# Antibody contacts with an archaeal MoaD/ThiS family protein

The target was a MoaD/ThiS family protein from Archaea: MLVKVRAFAQFREILGKEMDMNIPEGSTVLSLLRSIGASSPAFREQAFAGSGGPNDYILLMINRKRIDPLNDLSILLNEGDELAIFPPVAGG

The starting antibody Fv, numbered sequentially along each chain, was: VH: EVQLVESGGGVVQPGGSLRLSCAASGFTLRDLGSSWIRQAPGKGLEWVSGINSYKGNTYYRDSVKGRFTISRDNSRKTLYLQMNSLRAEDTAVYYCARRAVDEDTGRTKVYWGQGTTVTVSS VL: DIVMTQTPLSLPVTPGEPASISCRSNQDDEYGVGADRTEWYLQKPGQSPRLLIYKLSKRASGVPDRFSGSGAGTDFTLRISRVEAEDVGVYYCMQGSFDSSTFGQGTKVDIK

Predicted complex (target, then binder):
């Protein structure tokens, strides 16, 4: 199935403005984020913890609805879903 | 145990310069960004400058742009604030603060130093 | 520029009673995620500030559950369900943006 990933601020420099990803049916938010991290070491460094999951400082949205990076990762993705990724704080 | 220690504060005349340092020890957590925050005597907290964790982009409050420069060393263990053209209104305790990830939980942490005092007086 | 306005600036409390501190920003971003970049700090007398709440409502490690953060849009609240003597100090809200961070003026919480 195809999903869209949109990145903002420093994540645009890391991932590009947007990309389409072809992922298996039954993929979760976590599996999508791990797939992005596997292809982008810079994204993995900024967005993940040592446990292998994302840190909670990043901001995530699915179809413009906010989700919790630590608690909402088992949400199933559907064809045409959009993940938006924002940096936590640009000014430190 | 993570500790931040600021140094380099002192008394200086208007127009003078100081360089503040913030040394981190025991720091194994991945850095999310660093900043300088100041507090004038009897006043509140005021964000001064920040440096992000990706390409080291720097940010400044308007009143210090062109006078202050934030930087860090290559190891990211020491944060600096070069302060030039100092004014009386820059008199404050200067804190460094550092954002990090708890690698076990993924939760955000913020560490603060104890502060270093800058006094600008004639 | 973001401006964070706290009320009240001074808050005398009785131990065991609830307390609330309001913080308002002058603007939000186009995605409405300014709230998710809102934090609360406590500076106890003679100490450096410490993080209490981040991402609007998440308690930092070691922060007691009597502290809670909430809000929407440009209006944010820190609530202490039952104030203890150790909670005295100055409370600051803070919001990060793309190119800066901004503290509120502070609310001094003190025992009556």
């Amino acid at each position: 199935m195809l999903v869209k990933v949109r990145a903002f601020a420093q994540f645009r420099e890391i991932l590009g403005k947007e990309m389409d990803m072809n992922i298996p049916e039954g993929s979760t938010v976590l599996s999508l984020l791990r797939s992005i991290g596997a292809s982008s070491p810079a994204f993995r460094e900024q967005a993940f913890a040592g446990s292998g999951g994302p840190n909670d400082y990043i901001l995530l949205m699915i179809n413009r609805k906010r989700i919790d990076p630590l608690n909402d990762l088992s949400i199933l993705l559907n064809e045409g879903d959009e993940l938006a990724i924002f940096p936590p704080v640009a000014g430190g | 145990e993570v500790q931040l220690v600021e140094s380099g504060g002192g008394v200086v005349q208007p127009g003078g310069s100081l360089r503040l340092s913030c040394a981190a020890s025991g720091f194994t957590l991945r850095d999310l960004g660093s900043s300088w925050i100041r507090q004038a005597p009897g006043k509140g907290l005021e964000w001064v400058s920040g440096i992000n964790s990706y390409k080291g982009n720097t940010y400044y409050r308007d009143s210090v742009k062109g006078r202050f420069t934030i930087s860090r060393d290559n190891s990211r263990k020491t944060l600096y604030l070069q302060m030039n053209s100092l004014r009386a209104e820059d008199t404050a305790v200067y804190y460094c603060a550092r954002r990090a990830v708890d690698e076990d939980t993924g939760r955000t942490k913020v560490y603060w130093g104890q502060g270093t005092t800058v006094t600008v007086s004639s | 520029d973001i401006v964070m306005t706290q009320t009240p600036l001074s808050l005398p409390v009785t131990p065991g009673e609830p307390a609330s501190i309001s913080c308002r920003s002058n603007q939000d971003d186009e995605y409405g995620v300014g709230a998710d970049r809102t934090e609360w700090y406590l500076q106890k007398p003679g100490q450096s500030p410490r993080l209490l709440i981040y991402k609007l409502s998440k308690r930092a490690s070691g922060v007691p559950d009597r502290f809670s953060g909430s809000g929407a849009g440009t209006d944010f609240t820190l609530r202490i369900s039952r104030v203890e003597a150790e909670d005295v100090g100055v409370y600051y809200c803070m919001q990060g943006s793309f190119d800066s961070s901004t503290f509120g003026q502070g609310t001094k919480v003190d025992i009556k």

All structures and binding effects described here were predicted by computation, and none was measured.

## The target's E45–G50 segment and R66

The first variant combined heavy-chain R30E and D102E with light-chain D99E, and its predicted affinity was much lower than that of the starting design. Heavy-chain R30 had hydrogen-bonded to the backbone of target E45 and F48, whereas the glutamate lay against A49 and bonded to the G50 backbone. The other changed positions had little target contact before or after. Losing arginine's hydrogen-bond donors was a plausible cause, although the changes were not separated.

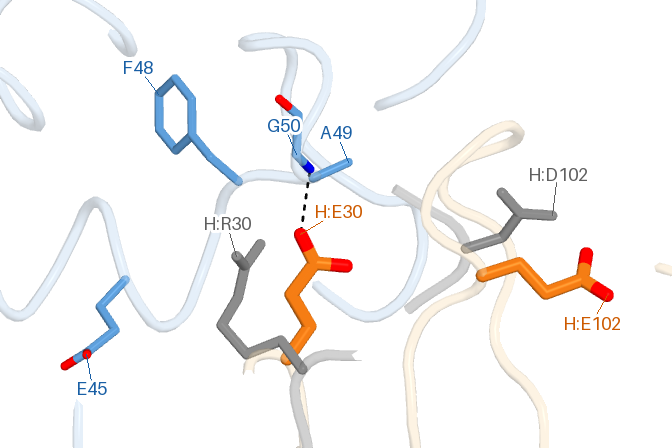
Heavy-chain R30E and D102E near target E45, F48, A49 and G50, with old side chains gray, new ones orange and target residues blue. The close-ups each come from a single predicted structure, whose polar contacts are dashed; a bond that most other predictions lack is treated as absent in the text.

Heavy-chain R30Y with light-chain D36Y and S97V also gave a far poorer predicted binder. The original residues had bonded to the target's E45 and F48 backbone, R66 side chain and A90 backbone, respectively. The variant could not be placed reliably on the target, so its contacts offered no explanation.

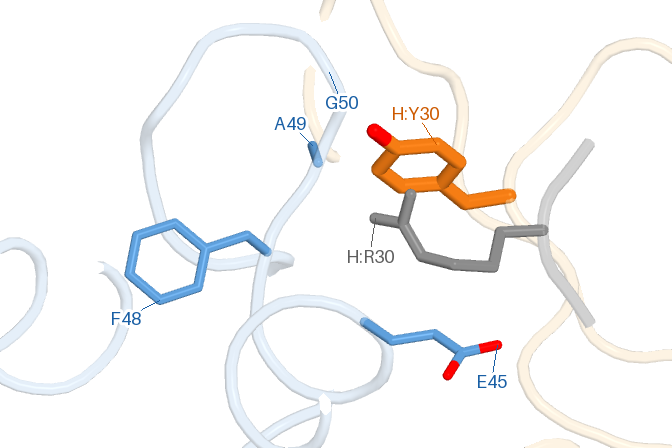
Heavy-chain R30Y near target E45, F48, A49 and G50.

Light-chain G32V alone reduced predicted binding. The glycine backbone had hydrogen-bonded to target R66, but valine made no stable contact. Glycine permits backbone angles that branched residues disfavor, and this loop may have needed that freedom.

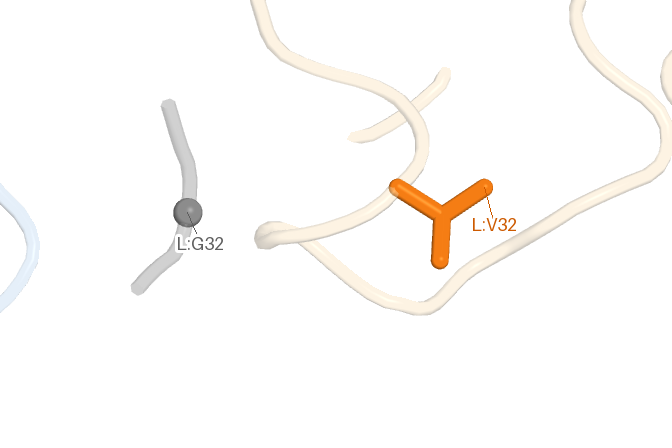
Light-chain G32V, with the old binder laid onto the new pose and no target residue close enough to draw.

## The C-terminal tail and the neighboring Y57 surface

With light-chain D36G and S101Q, predicted binding was improved. Position 36 gave up its salt bridge with target R66 and most of its contact with L59. At position 101, serine had made no lasting contact, while the longer glutamine hydrogen-bonded to the backbone of target A90 and G92. The target ends in glycines, which offer backbone groups rather than side chains, so a polar residue with reach probably suited it. Both changes were carried forward as the current lead.

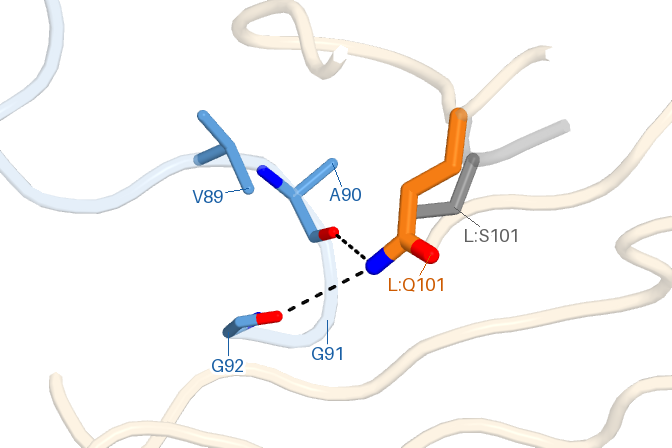
Light-chain S101Q beside target V89, A90, G91 and G92.

Predicted affinity decreased sharply with light-chain G96Q. Glycine had only grazed target V89. Glutamine formed hydrogen bonds to target Y57 and the G92 backbone, while heavy-chain N52 lost its bond to G91. The added bonds did not account for the result; the larger residue may have crowded the tail.

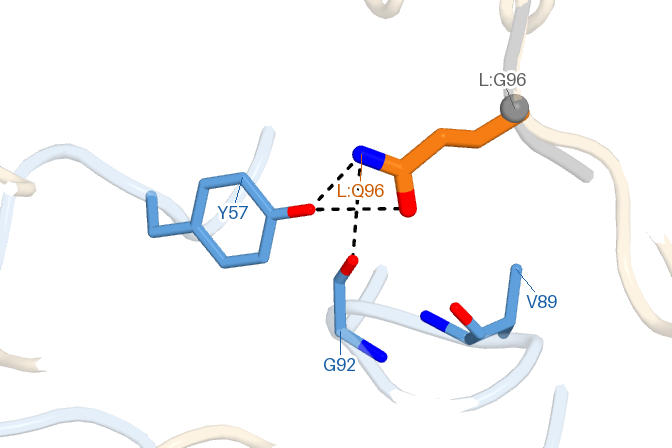
Light-chain G96Q among target Y57, V89 and G92.

The variant carrying heavy-chain N52S, R107K and V110R was predicted to bind better. Serine at 52 dropped the bond to target G91, and lysine at 107 rested against target D56 and L70, which arginine had only brushed. R110 hydrogen-bonded to the backbone of target G92, where valine had made no contact, and a positive side chain would be expected to suit the chain's acidic end. No change could be credited alone, and all three entered the current lead.

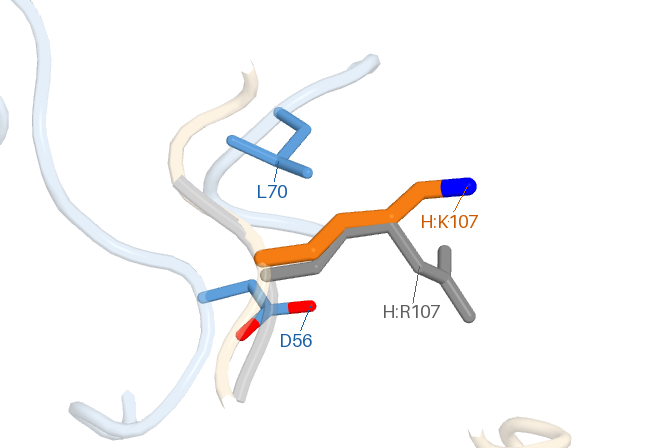
Heavy-chain R107K beside target D56 and L70.

Heavy-chain E103D together with light-chain R37Y and G96Q lowered predicted affinity. D103 kept a bond to the target G50 backbone but lost the main-chain pairing that glutamate had made with G50 and S51. Light-chain Y37 bonded to the backbone of target Y57, L59, F86 and P87, where arginine had only leaned on L59 and V89. Light-chain Q96 again bonded to target Y57. Its earlier showing made it a suspect, though this variant could not apportion the loss.

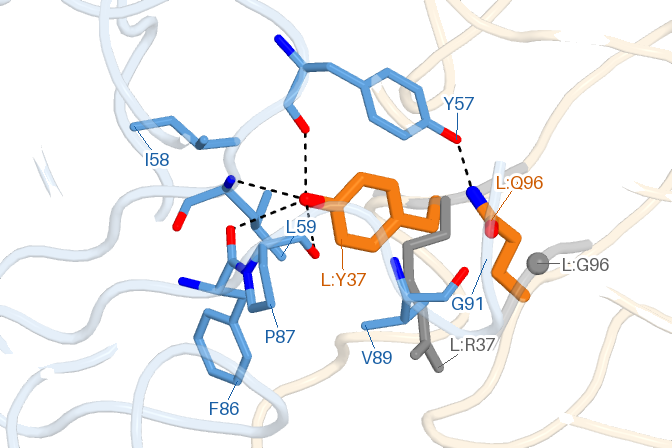
Light-chain R37Y and G96Q near target Y57, L59, F86, P87, V89 and G91.

Heavy-chain G33P made a much poorer predicted binder. Proline pressed against target G92, which glycine had scarcely reached, but heavy-chain S34 lost its backbone pairing with target G91 and heavy-chain L32 left Y57. A side chain here probably distorted the loop alongside the tail.

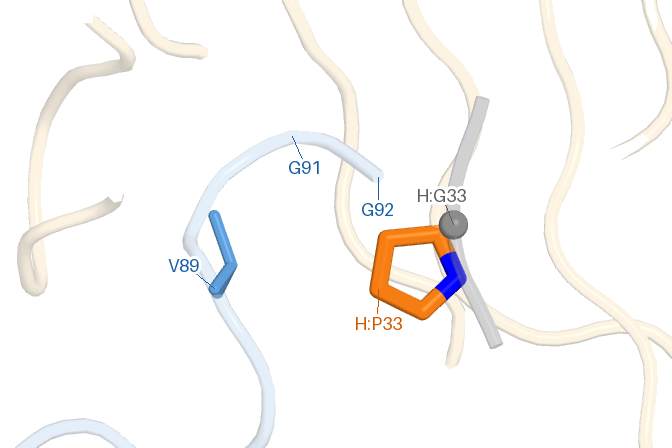
Heavy-chain G33P beside target V89, G91 and G92.

## The hydrophobic face around F86

When light-chain R37Y was made alone, predicted affinity increased. Arginine had lain against target L59 and V89. Tyrosine kept those contacts, added Y57 and F86, and hydrogen-bonded to the backbone of L59, F86 and P87. An aromatic ring with a polar tip appeared well matched to a nonpolar patch bordered by accessible backbone. The change joined the current lead, and the result suggested that its companions had caused the earlier loss.

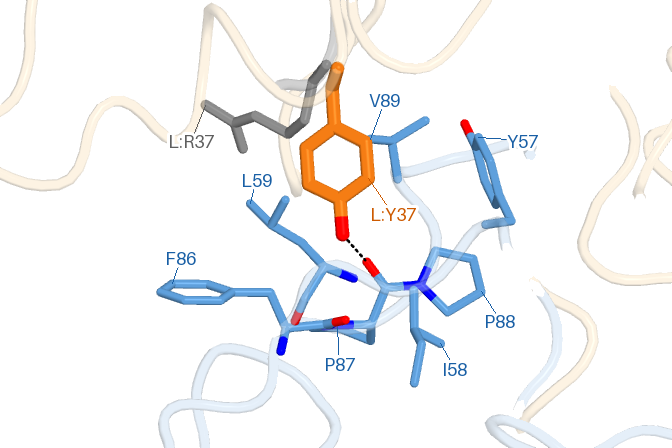
Light-chain R37Y among target Y57, L59, F86, P87 and V89.

Predicted binding was greatly reduced by light-chain Y31L with G96K. Y31 had covered target F8, M61, R64 and F86, whereas leucine reached only F8 and F86, and the salt bridge from light-chain E30 to target R64 disappeared. K96 bonded to target Y57 and the V89 backbone. Lost aromatic coverage, renewed crowding at position 96, or both could have been responsible.

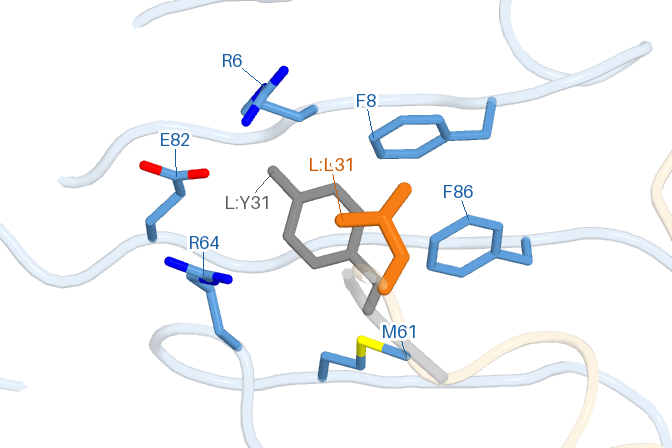
Light-chain Y31L near target F8, M61, R64 and F86.

Heavy-chain G33Y with light-chain F98L and D99F was predicted to bind far worse. Light-chain F98 had contacted target A9, F86, P87 and V89, but leucine retained only A9, and position 99 remained peripheral. Heavy-chain Y33 engaged target A90, while heavy-chain S34 and S35 lost their bonds to G91. This echoed G33P, although the smaller hydrophobic footprint may also have mattered.

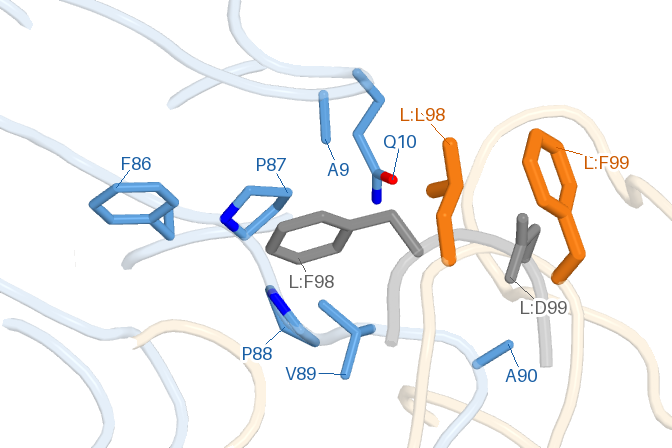
Light-chain F98L and D99F near target A9, F86, P87, V89 and A90.

## Polar contacts at the tail and D56

Predicted affinity was lower for heavy-chain R110F combined with the light-chain reversion Q101S. Both replaced residues had bonded to the target G92 backbone, and the glutamine also to A90. Phenylalanine only skimmed target Y57, and serine only skimmed A90. The result was consistent with the tail favoring long hydrogen-bond donors.

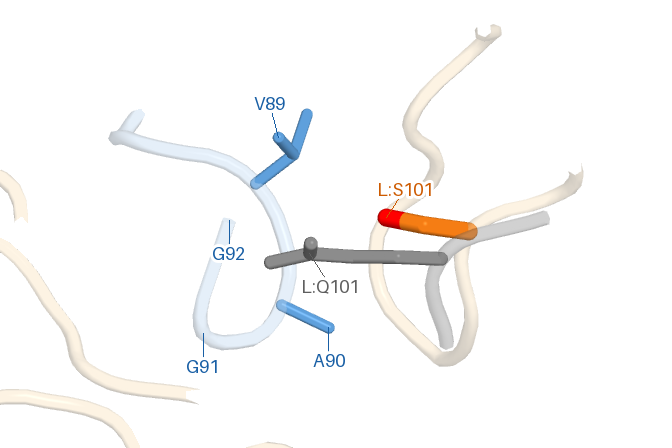
Light-chain Q101S beside target V89, A90, G91 and G92.

Heavy-chain Y59S with light-chain Q101D caused a large decrease in predicted affinity. Serine largely withdrew from target A90, against which the tyrosine had rested, and aspartate lost the glutamine's bonds to A90 and G92. A short, negative side chain was probably ill suited to backbone carbonyls and the terminal carboxylate, though its effect was not isolated.

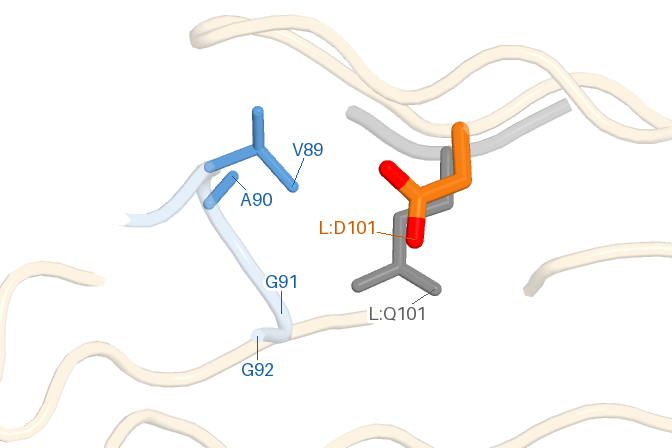
Light-chain Q101D beside target V89, A90, G91 and G92.

The variant with heavy-chain T105I and T108K and light-chain K58Y was a much poorer predicted binder. Position 105 stayed marginal, near target L70. Heavy-chain T108 had bonded to target D56 through both backbone and side chain, whereas lysine contacted only Y57. Light-chain Y58 exchanged a salt bridge with target D68 for a hydrogen bond and no longer lay against D56. A looser hold on these acidic residues may have explained the loss.

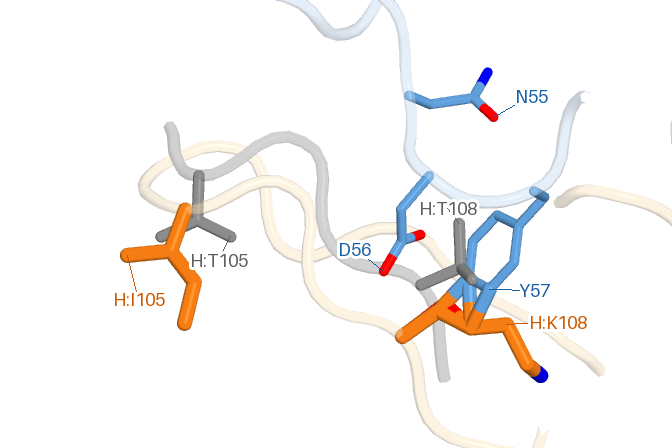
Heavy-chain T108K and T105I near target N55, D56 and Y57.

## Contacts of CDR-H1 and CDR-L1

Heavy-chain S35N with light-chain Y31W left predicted binding essentially unchanged. Asparagine kept serine's bond to the target G91 backbone and added one to G92, while tryptophan extended the tyrosine's footprint to target R6 and A84. However, heavy-chain R110 lost its bond to target G92 and light-chain Y37 no longer lay against F86. Gains and losses may have cancelled, and the current lead was retained.

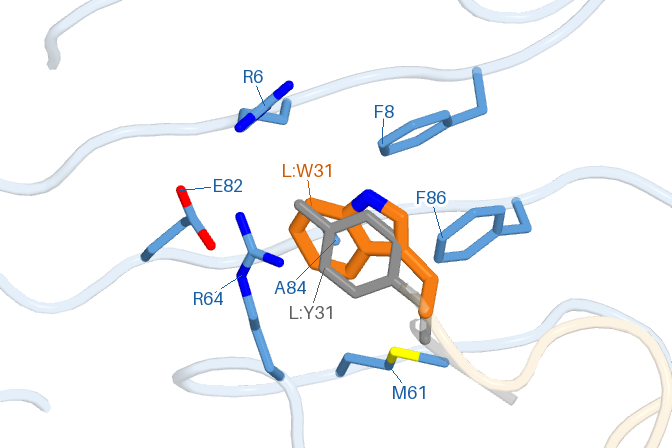
Light-chain Y31W near target R6, F8, M61, R64, A84 and F86.

With heavy-chain R30Y and L32V, predicted binding was strongly reduced. Tyrosine kept arginine's bond to the target E45 backbone but not that to F48. Valine still touched target P88 but, unlike leucine, fell short of Y57. Heavy-chain S53 and Y54 also lost contacts with target Q46 and Q10, respectively, suggesting that the disturbance spread to the adjacent loop.

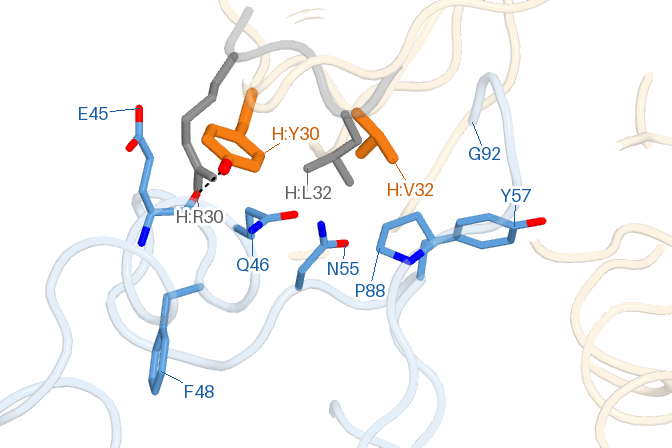
Heavy-chain R30Y and L32V near target E45, F48, Y57 and P88.

## The resulting interface

The best design carried heavy-chain N52S, R107K and V110R and light-chain D36G, R37Y and S101Q. Its modelled interface was confident, and its predicted affinity was much higher than at the start.

Its sequence was: VH: EVQLVESGGGVVQPGGSLRLSCAASGFTLRDLGSSWIRQAPGKGLEWVSGISSYKGNTYYRDSVKGRFTISRDNSRKTLYLQMNSLRAEDTAVYYCARRAVDEDTGKTKRYWGQGTTVTVSS VL: DIVMTQTPLSLPVTPGEPASISCRSNQDDEYGVGAGYTEWYLQKPGQSPRLLIYKLSKRASGVPDRFSGSGAGTDFTLRISRVEAEDVGVYYCMQGSFDSQTFGQGTKVDIK

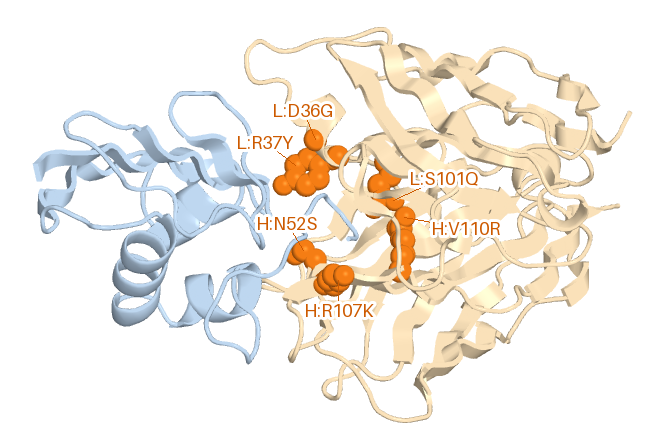
The final complex, with the target pale blue, the binder pale orange and side chains that differ from the start as orange spheres.

The predictions favored aromatic side chains over the target's hydrophobic face. Light-chain Y37, the only improvement isolated as a single change, covered target Y57, L59, F86 and V89 while bonding to nearby backbone. Light-chain Y31 and F98 extended this coverage to target F8, M61 and A9. Tryptophan appeared tolerable at position 31, but variants with leucine at either position fared poorly.

At the target's A90–G92 tail, the predictions favored long donors, light-chain Q101 and heavy-chain R110, together with glycine at light-chain 96 and heavy-chain 33. Around the rim, they favored keeping heavy-chain R30 for the target's E45 and F48 backbone, heavy-chain L32 for Y57, heavy-chain T108 for D56 and light-chain K58 for D68, although these were tested only in combinations. They argued against replacing light-chain G32 with valine, placing a short acidic residue by the tail, or filling the tail's neighboring glycine positions, even where a larger residue offered new hydrogen bonds.